# A nanobody on the strands and loops of a sugar transporter protein

The surface covered by this nanobody was a stretch of β-strands and their connecting turn, bordered by short helices and an acidic loop. It belonged to a protein described as an ATP-binding sugar transporter, possibly a single domain of it. All structures and outcomes here are computational predictions, not experimental measurements.

Target sequence: MPLPLKKAVDSLFNRCGTIGNYQGRGVLFLLIEPDEVVGVGFVKAHTDTHFMKIRMSDAPDLAVGDTIETDAVTYRVHKEPVKDIHNLVWSVDVLCN

Starting nanobody: QVQLQESGGGLVQAGGSLRLSCAASGSISSSDNVGWYRQAPGKQRELVAAILPSGTKGYANSVKGRFTISRDNAANTVYLQMNSLKPEDTAVYYCNVGSYSGRRDYDNYWGQGTQVTVSS

Folding the sequences together gives this model.
């Protein structure tokens, strides 16, 4: 179903997002797990590392060292966040505790 | 600016319901991040529910399907409807309003909390 880009992004996060605490604020994020089969040689680099998507409107100044806390896990931004070409979504590498 | 006061807590039997209210003394912008957090004895404060600036509502997995966050901007009030309460929901519940004014300038306003006790 085609939607305007921002509306499609918002719908995806609303349907699939996980809530986390960022700087005392609720944010939605999407967690993308690495492929275990392809990553056998890379498993050590990926065991604590996850790829996360966060809307830029929810965390406009997301930076290295920031944390996103859930009831189960705290994620820490590992590398400089990368914007998508439409400036709607952060792509981030995060480490688990 | 903003002062927050929670109310509606109390003692309730498991399976019961409570509705928490959070009255704000100052204006809450529609773009502010509003939320409910809770802290059980011996545990860290945890996010329970939030309304994000986009209007999207999010819930901790432990409360999905049982709790509903809402806000009434005209009344400057945030609500948490809590249904199907369990003893594990026993905690002090805190209202939070988060503002962002740029350059990592995050202002968080917290209420004093309201006790919710769920008996078996």
């Amino acid at each position: 179903m085609p939607l305007p880009l921002k509306k499609a992004v918002d719908s995806l996060f609303n349907r699939c997002g996980t809530i986390g605490n960022y700087q005392g604020r609720g944010v939605l994020f999407l967690l993308i797990e690495p492929d275990e089969v392809v990553g056998v040689g890379f498993v050590k680099a990926h065991t604590d590392t996850h790829f996360m998507k966060i809307r830029m409107s929810d965390a406009p100044d997301l930076a290295v060292g920031d944390t996103i806390e859930t009831d189960a896990v705290t994620y820490r931004v590992h590398k400089e966040p990368v914007k998508d070409i439409h400036n709607l979504v952060w792509s981030v590498d995060v480490l688990c505790n | 600016q903003v002062q927050l006061q929670e109310s509606g807590g109390g003692l309730v039997q498991a399976g019961g319901s409570l509705r928490l209210s959070c009255a704000a003394s100052g204006s809450i912008s529609s773009s502010d991040n509003v939320g409910w957090y809770r802290q059980a004895p011996g545990k860290q404060r945890e996010l329970v529910a939030a309304i994000l600036p986009s209007g999207t509502k999010g819930y901790a997995n432990s409360v999905k399907g049982r709790f509903t966050i809402s806000r009434d901007n005209a009344a400057n009030t945030v609500y948490l409807q809590m249904n199907s309460l369990k003893p594990e929901d026993t905690a002090v519940y805190y209202c939070n309003v988060g503002s962002y004014s740029g350059r990592r300038d995050y202002d968080n306003y917290w209420g004093q909390g309201t006790q919710v006790t769920v008996s078996s």

Numbering is sequential along each chain, not by an antibody scheme. At the start, the binder's CDR1, CDR2 and framework lay across target residues I19 to L28, while CDR3 reached target P60 and D61. Each trial was made from, and compared with, the best design so far, called the parent sequence. All substitutions were in the binder.

## CDR3 and the acidic loop

Trial 1 combined S54T and Y100P. S54 grazed target R55, while Y100 packed against target P60 and D61 and hydrogen-bonded to the latter. The variant ranked worse and was dropped. T54 changed little, but proline made no lasting contact and neighbouring CDR3 contacts loosened, suggesting that the tyrosine had helped seat the loop.

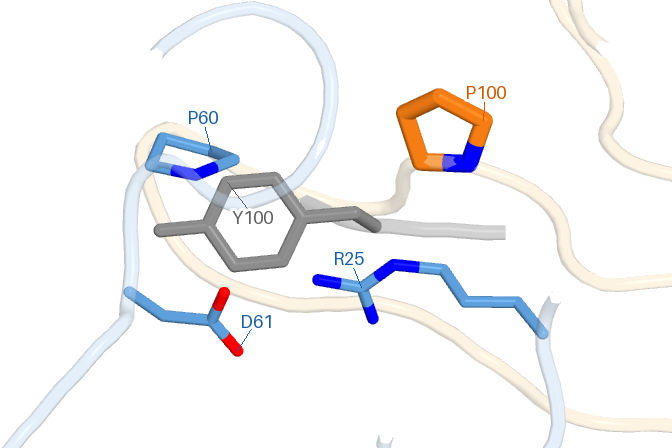
Y100P beside target R25, P60 and D61, with the old side chain gray, the new one orange and target residues blue. Each close-up shows one of several predicted models, with close polar atoms joined by dashes; the discussion ignores those that don't recur across predictions.

Trial 2 made S54A, Y100D and R104L, again replacing S54 and Y100 along with an arginine that hydrogen-bonded to target D61 and formed a salt bridge with target D66. It ranked far worse, with no reliable binding mode. Adding negative charge while removing positive charge plausibly suited this acidic loop poorly.

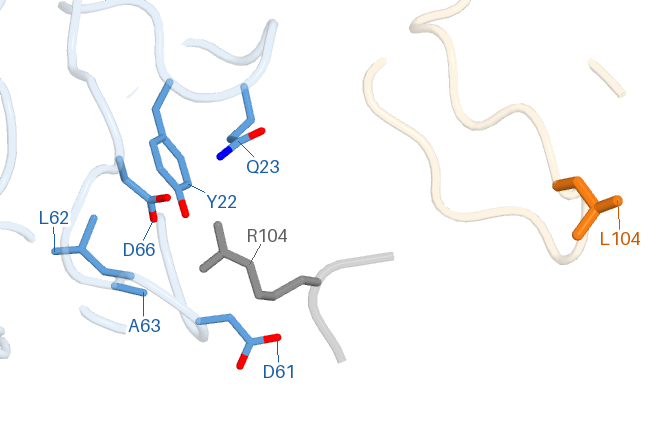
R104L, overlaid on the parent's pose, with target D61 and D66.

In trial 3, G58M and Y59F altered CDR2 residues that only brushed target I19. The modelled interface deteriorated sharply, and the nanobody could not be placed with confidence. Methionine may have lacked room, although the lost tyrosine hydroxyl could also have mattered.

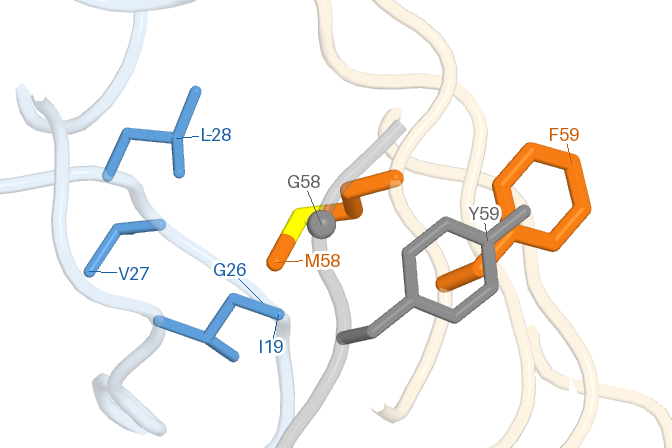
G58M and Y59F near target I19, V27 and L28.

Trial 4 paired Y100F, removing the hydroxyl from the ring against target D61, with N108W, replacing a residue that lay on target G24 and hydrogen-bonded to the target Q23 backbone. The pair ranked worse. Tryptophan covered target G24 and R25, but phenylalanine left the acidic loop, and this packing apparently did not repay the lost hydrogen bonds.

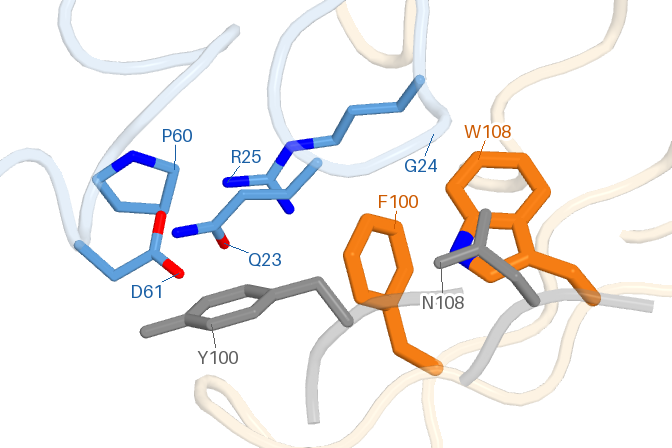
N108W and Y100F with target Q23, G24, R25, P60 and D61.

Trial 5 brought together S54T near target R55, R104G at the salt bridge to target D66, and N108I at the target's Q23–G24 turn. The modelled interface improved, and this became the parent sequence. G104 made no steady contact, so the salt bridge was dispensable here, while I108 still packed on target G24. Binder S62 gained a backbone hydrogen bond to target D71, and binder E46 no longer sat near that like charge. This resettling may explain the gain, but no single substitution could be credited.

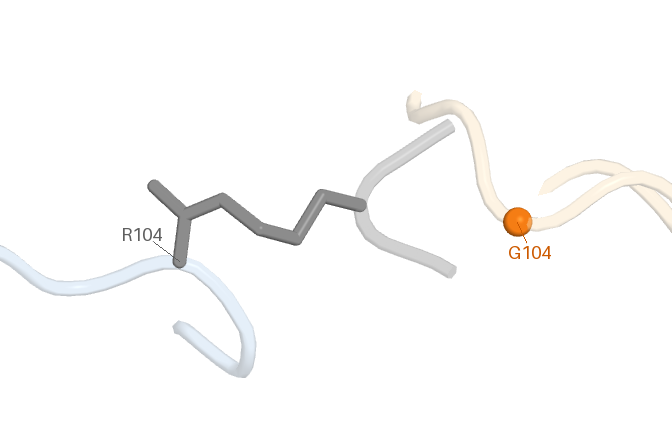
R104G, with the old binder overlaid on the new pose and no target residue close enough to draw.

## The central strands and their turn

Trial 6 made Y59F, N96L and Y106L. Y59 skimmed target I19, N96 hydrogen-bonded to the target G24 backbone, and Y106 packed on target R25. The design ranked far worse and yielded no trustworthy pose. Leucine can supply neither asparagine's hydrogen bond nor a flat ring against arginine, and either loss could have contributed.

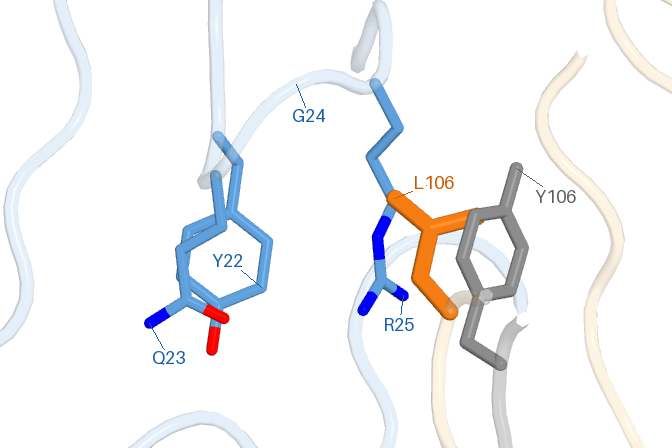
Y106L, overlaid on the parent's pose, with target Y22, Q23, G24 and R25.

In trial 7, T56S trimmed a residue that hydrogen-bonded to target N14 and packed against it and target L28, while I108W enlarged the side chain on target G24. A steep deterioration of the modelled interface followed. Serine hydrogen-bonded to target N14 and R55 but lost the packing, and tryptophan merely grazed target Q23. Having also featured in trial 4, the indole was a plausible misfit.

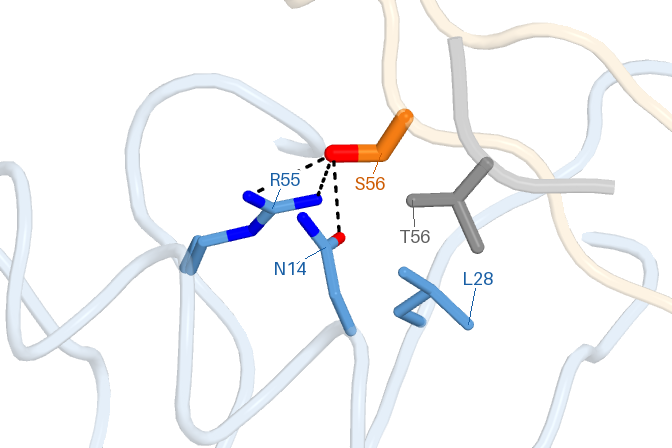
T56S with target N14, L28 and R55.

Trial 8 introduced G58N beside target I19, Y100G at the ring on target P60, and I108V over target G24. It ranked far below the parent sequence, without a credible pose. Crowding at position 58 or thinner CDR3 packing could have been responsible.

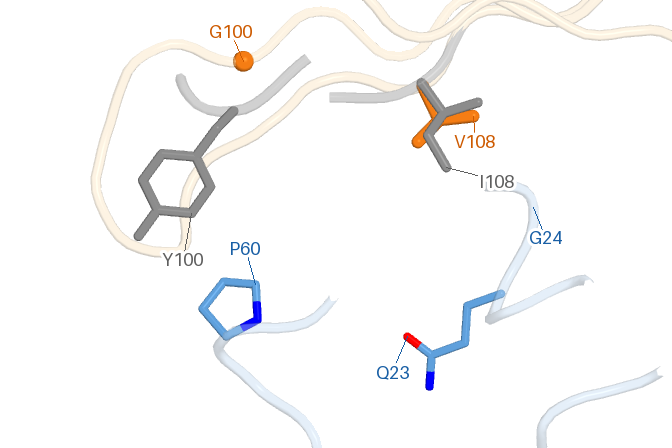
Y100G and I108V, overlaid on the parent's pose, with target Q23, G24 and P60.

Trial 9 combined N33D and L52V. N33 lay against target R25 and hydrogen-bonded to the target G26 backbone, while L52 covered target I19, G26, V27 and L28. The modelled interface deteriorated severely, leaving no dependable placement. Aspartate beside arginine looks attractive, but it lacks asparagine's side-chain donor, and valine may have been too short for the hydrophobic patch.

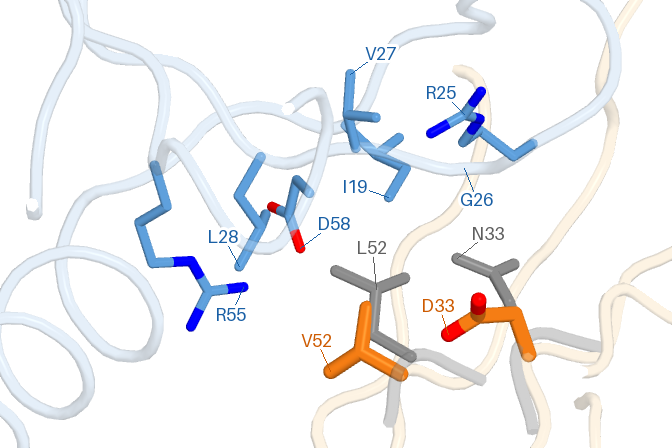
L52V and N33D, overlaid on the parent's pose, with target I19, R25, G26, V27 and L28.

Trial 10 made K57L and G98A, at positions with no steady target contact. This variant ranked better and was carried forward. L57 stayed clear of the target, but the new methyl of A98 packed on target R25, perhaps filling a small gap. Binder Y37 also regained its starting contacts with target N21, though binder L52 and Y100 lost some packing. An indirect contribution from L57 remained possible.

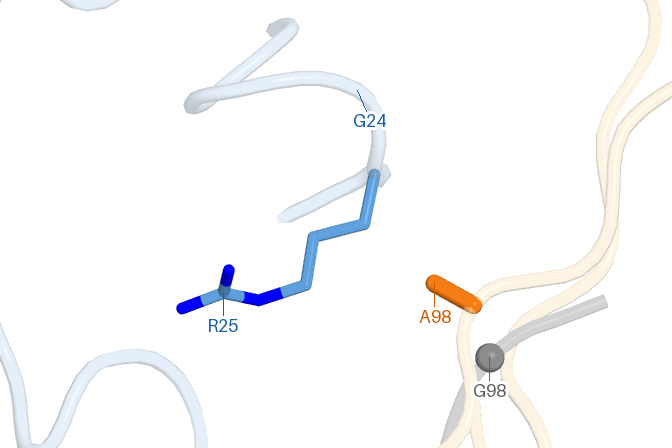
G98A with target G24 and R25.

## The rim and the CDR2 face

Trial 11 paired N33D, against target R25, with Y100F, whose tyrosine now only brushed target P60. It ranked far worse, and no convincing complex emerged. Both substitutions removed hydrogen-bond donors, but the parent's sparse contacts there did not explain so large a drop.

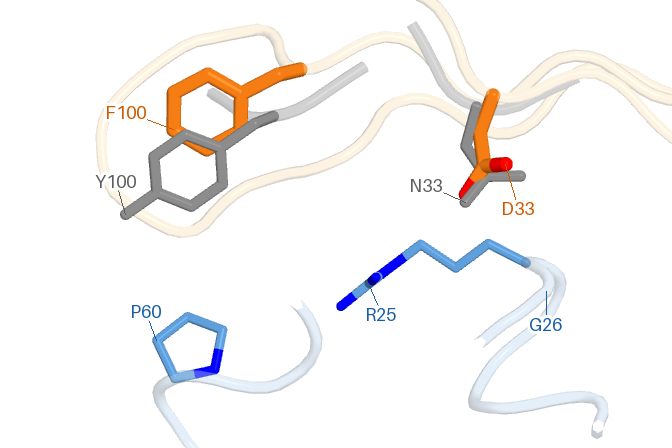
N33D and Y100F with target R25, G26 and P60.

In trial 12, G104A and I108L changed residues in glancing contact with target P60 and D61, and target Q23 and G24, respectively. The ranking was essentially unchanged, so the parent sequence stayed. Alanine packed on target P60 and D61 and leucine on target G24, suggesting that extra contact at this rim counted for little.

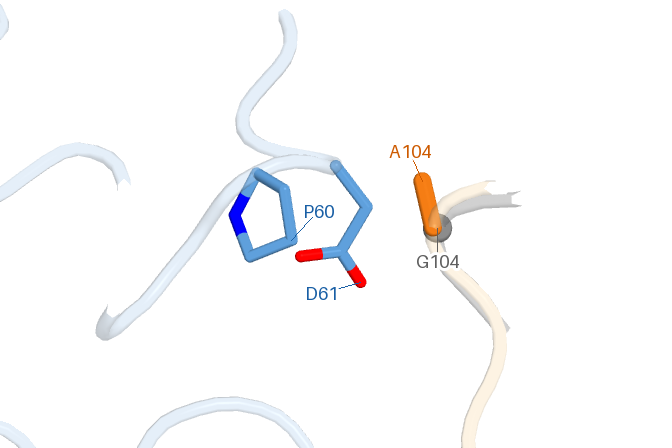
G104A with target P60 and D61.

Trial 13 combined V34L, at a position without steady target contact, and T56G, removing a side chain that packed against and hydrogen-bonded to target N14. The modelled interface improved, giving a new parent sequence. L34 made no lasting contact and G56 only grazed target N14, yet binder A50 now packed on target I19, and binder L52 returned to target G26 and V27. Glycine's flexibility or internal repacking by leucine may have let CDR2 settle closer.

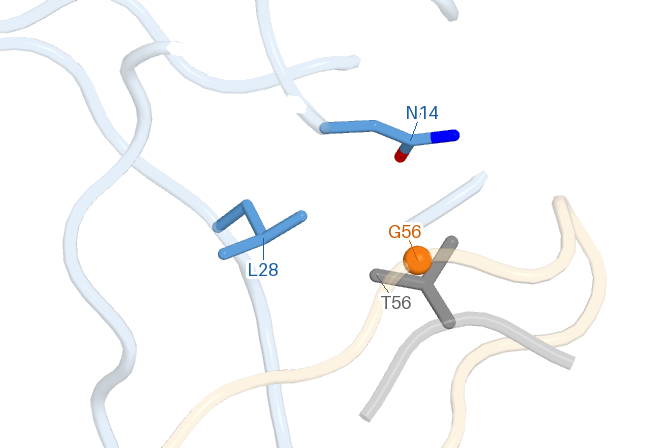
T56G with target N14 and L28.

Trial 14 made A50G, G58P and Y59E, all around target I19, which A50 packed against and the others skimmed. The result ranked far worse, with its pose undetermined. A lost methyl, a proline-constrained backbone and a new charge could each have disturbed this hydrophobic contact.

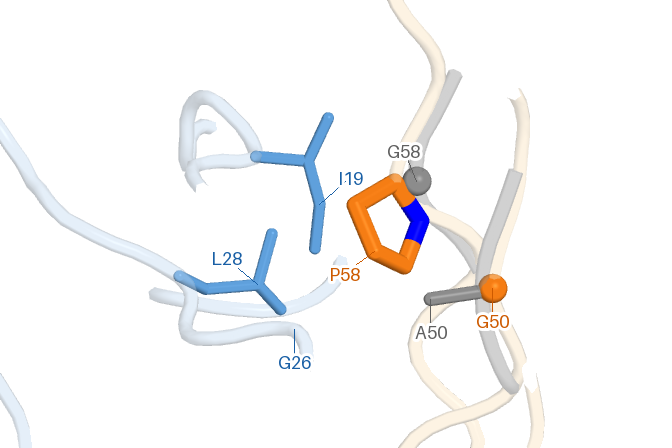
G58P and A50G, overlaid on the parent's pose, with target I19, G26 and L28.

Trial 15 paired G58A and Y100G, whose original residues lightly touched target I19 and P60, respectively. The modelled interface deteriorated. A58 packed on target I19, but binder A50 lost that contact and binder T54 lost a hydrogen bond to target R55. Even a methyl may have displaced CDR2, although G100 also left the target.

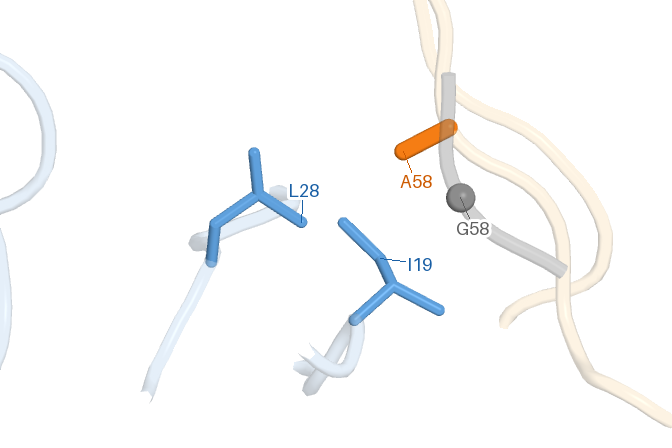
G58A with target I19 and L28.

Trial 16 introduced G56A, G58M and G104Y, replacing glycines that brushed target N14, target I19, and target P60 and D61, respectively. It ranked far worse and found no settled pose. Added bulk probably obstructed the close approach, with position 58 a recurring suspect.

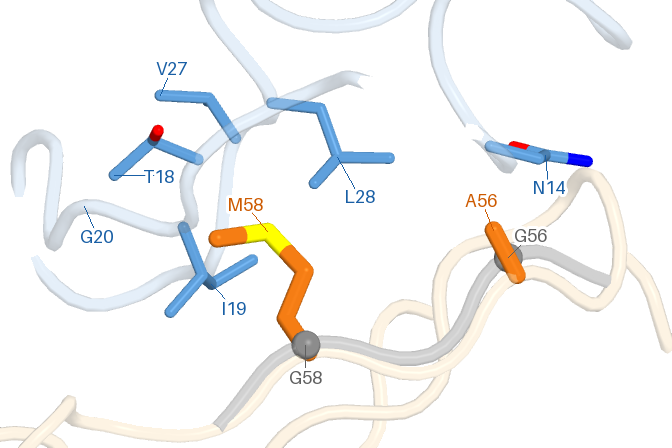
G58M and G56A, overlaid on the parent's pose, with target N14, I19, V27 and L28.

## What the target wants

The best design came from trial 13 and ranked far better than the start, with a confidently predicted interface. It carried V34L, S54T, T56G, K57L, G98A, R104G and N108I.

Final nanobody: QVQLQESGGGLVQAGGSLRLSCAASGSISSSDNLGWYRQAPGKQRELVAAILPTGGLGYANSVKGRFTISRDNAANTVYLQMNSLKPEDTAVYYCNVASYSGRGDYDIYWGQGTQVTVSS

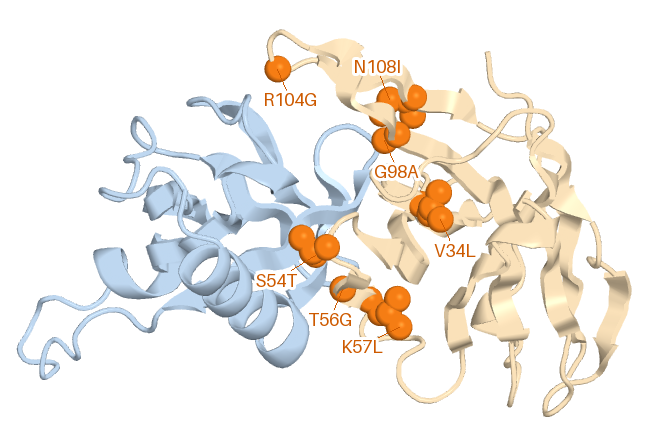
The final complex, with the target pale blue, the binder pale orange and side chains differing from the start as orange spheres.

The predictions favored a close fit along the target's strands. Binder A50 and L52 supplied small and medium aliphatic side chains for target I19 and G26–L28. Polar binder residues N33, Y37 and N96 hydrogen-bonded to the backbone of target G24–G26, while binder N33, A98 and aromatic Y106 packed on target R25. At the edges, binder T54 offered a hydroxyl near target N14 and R55, binder Y37 and L47 met target N21, and binder residues 60–62 engaged target D71.

The predictions also favored keeping binder G58, Y59 and Y100, with a small residue at 104 and an aliphatic one at 108. Side chains at 58, aspartate at 33 and tryptophan at 108 appeared only in designs that ranked worse, though always alongside other substitutions. For this target, the models preferred close packing and backbone hydrogen bonds at the centre to added bulk at the rim.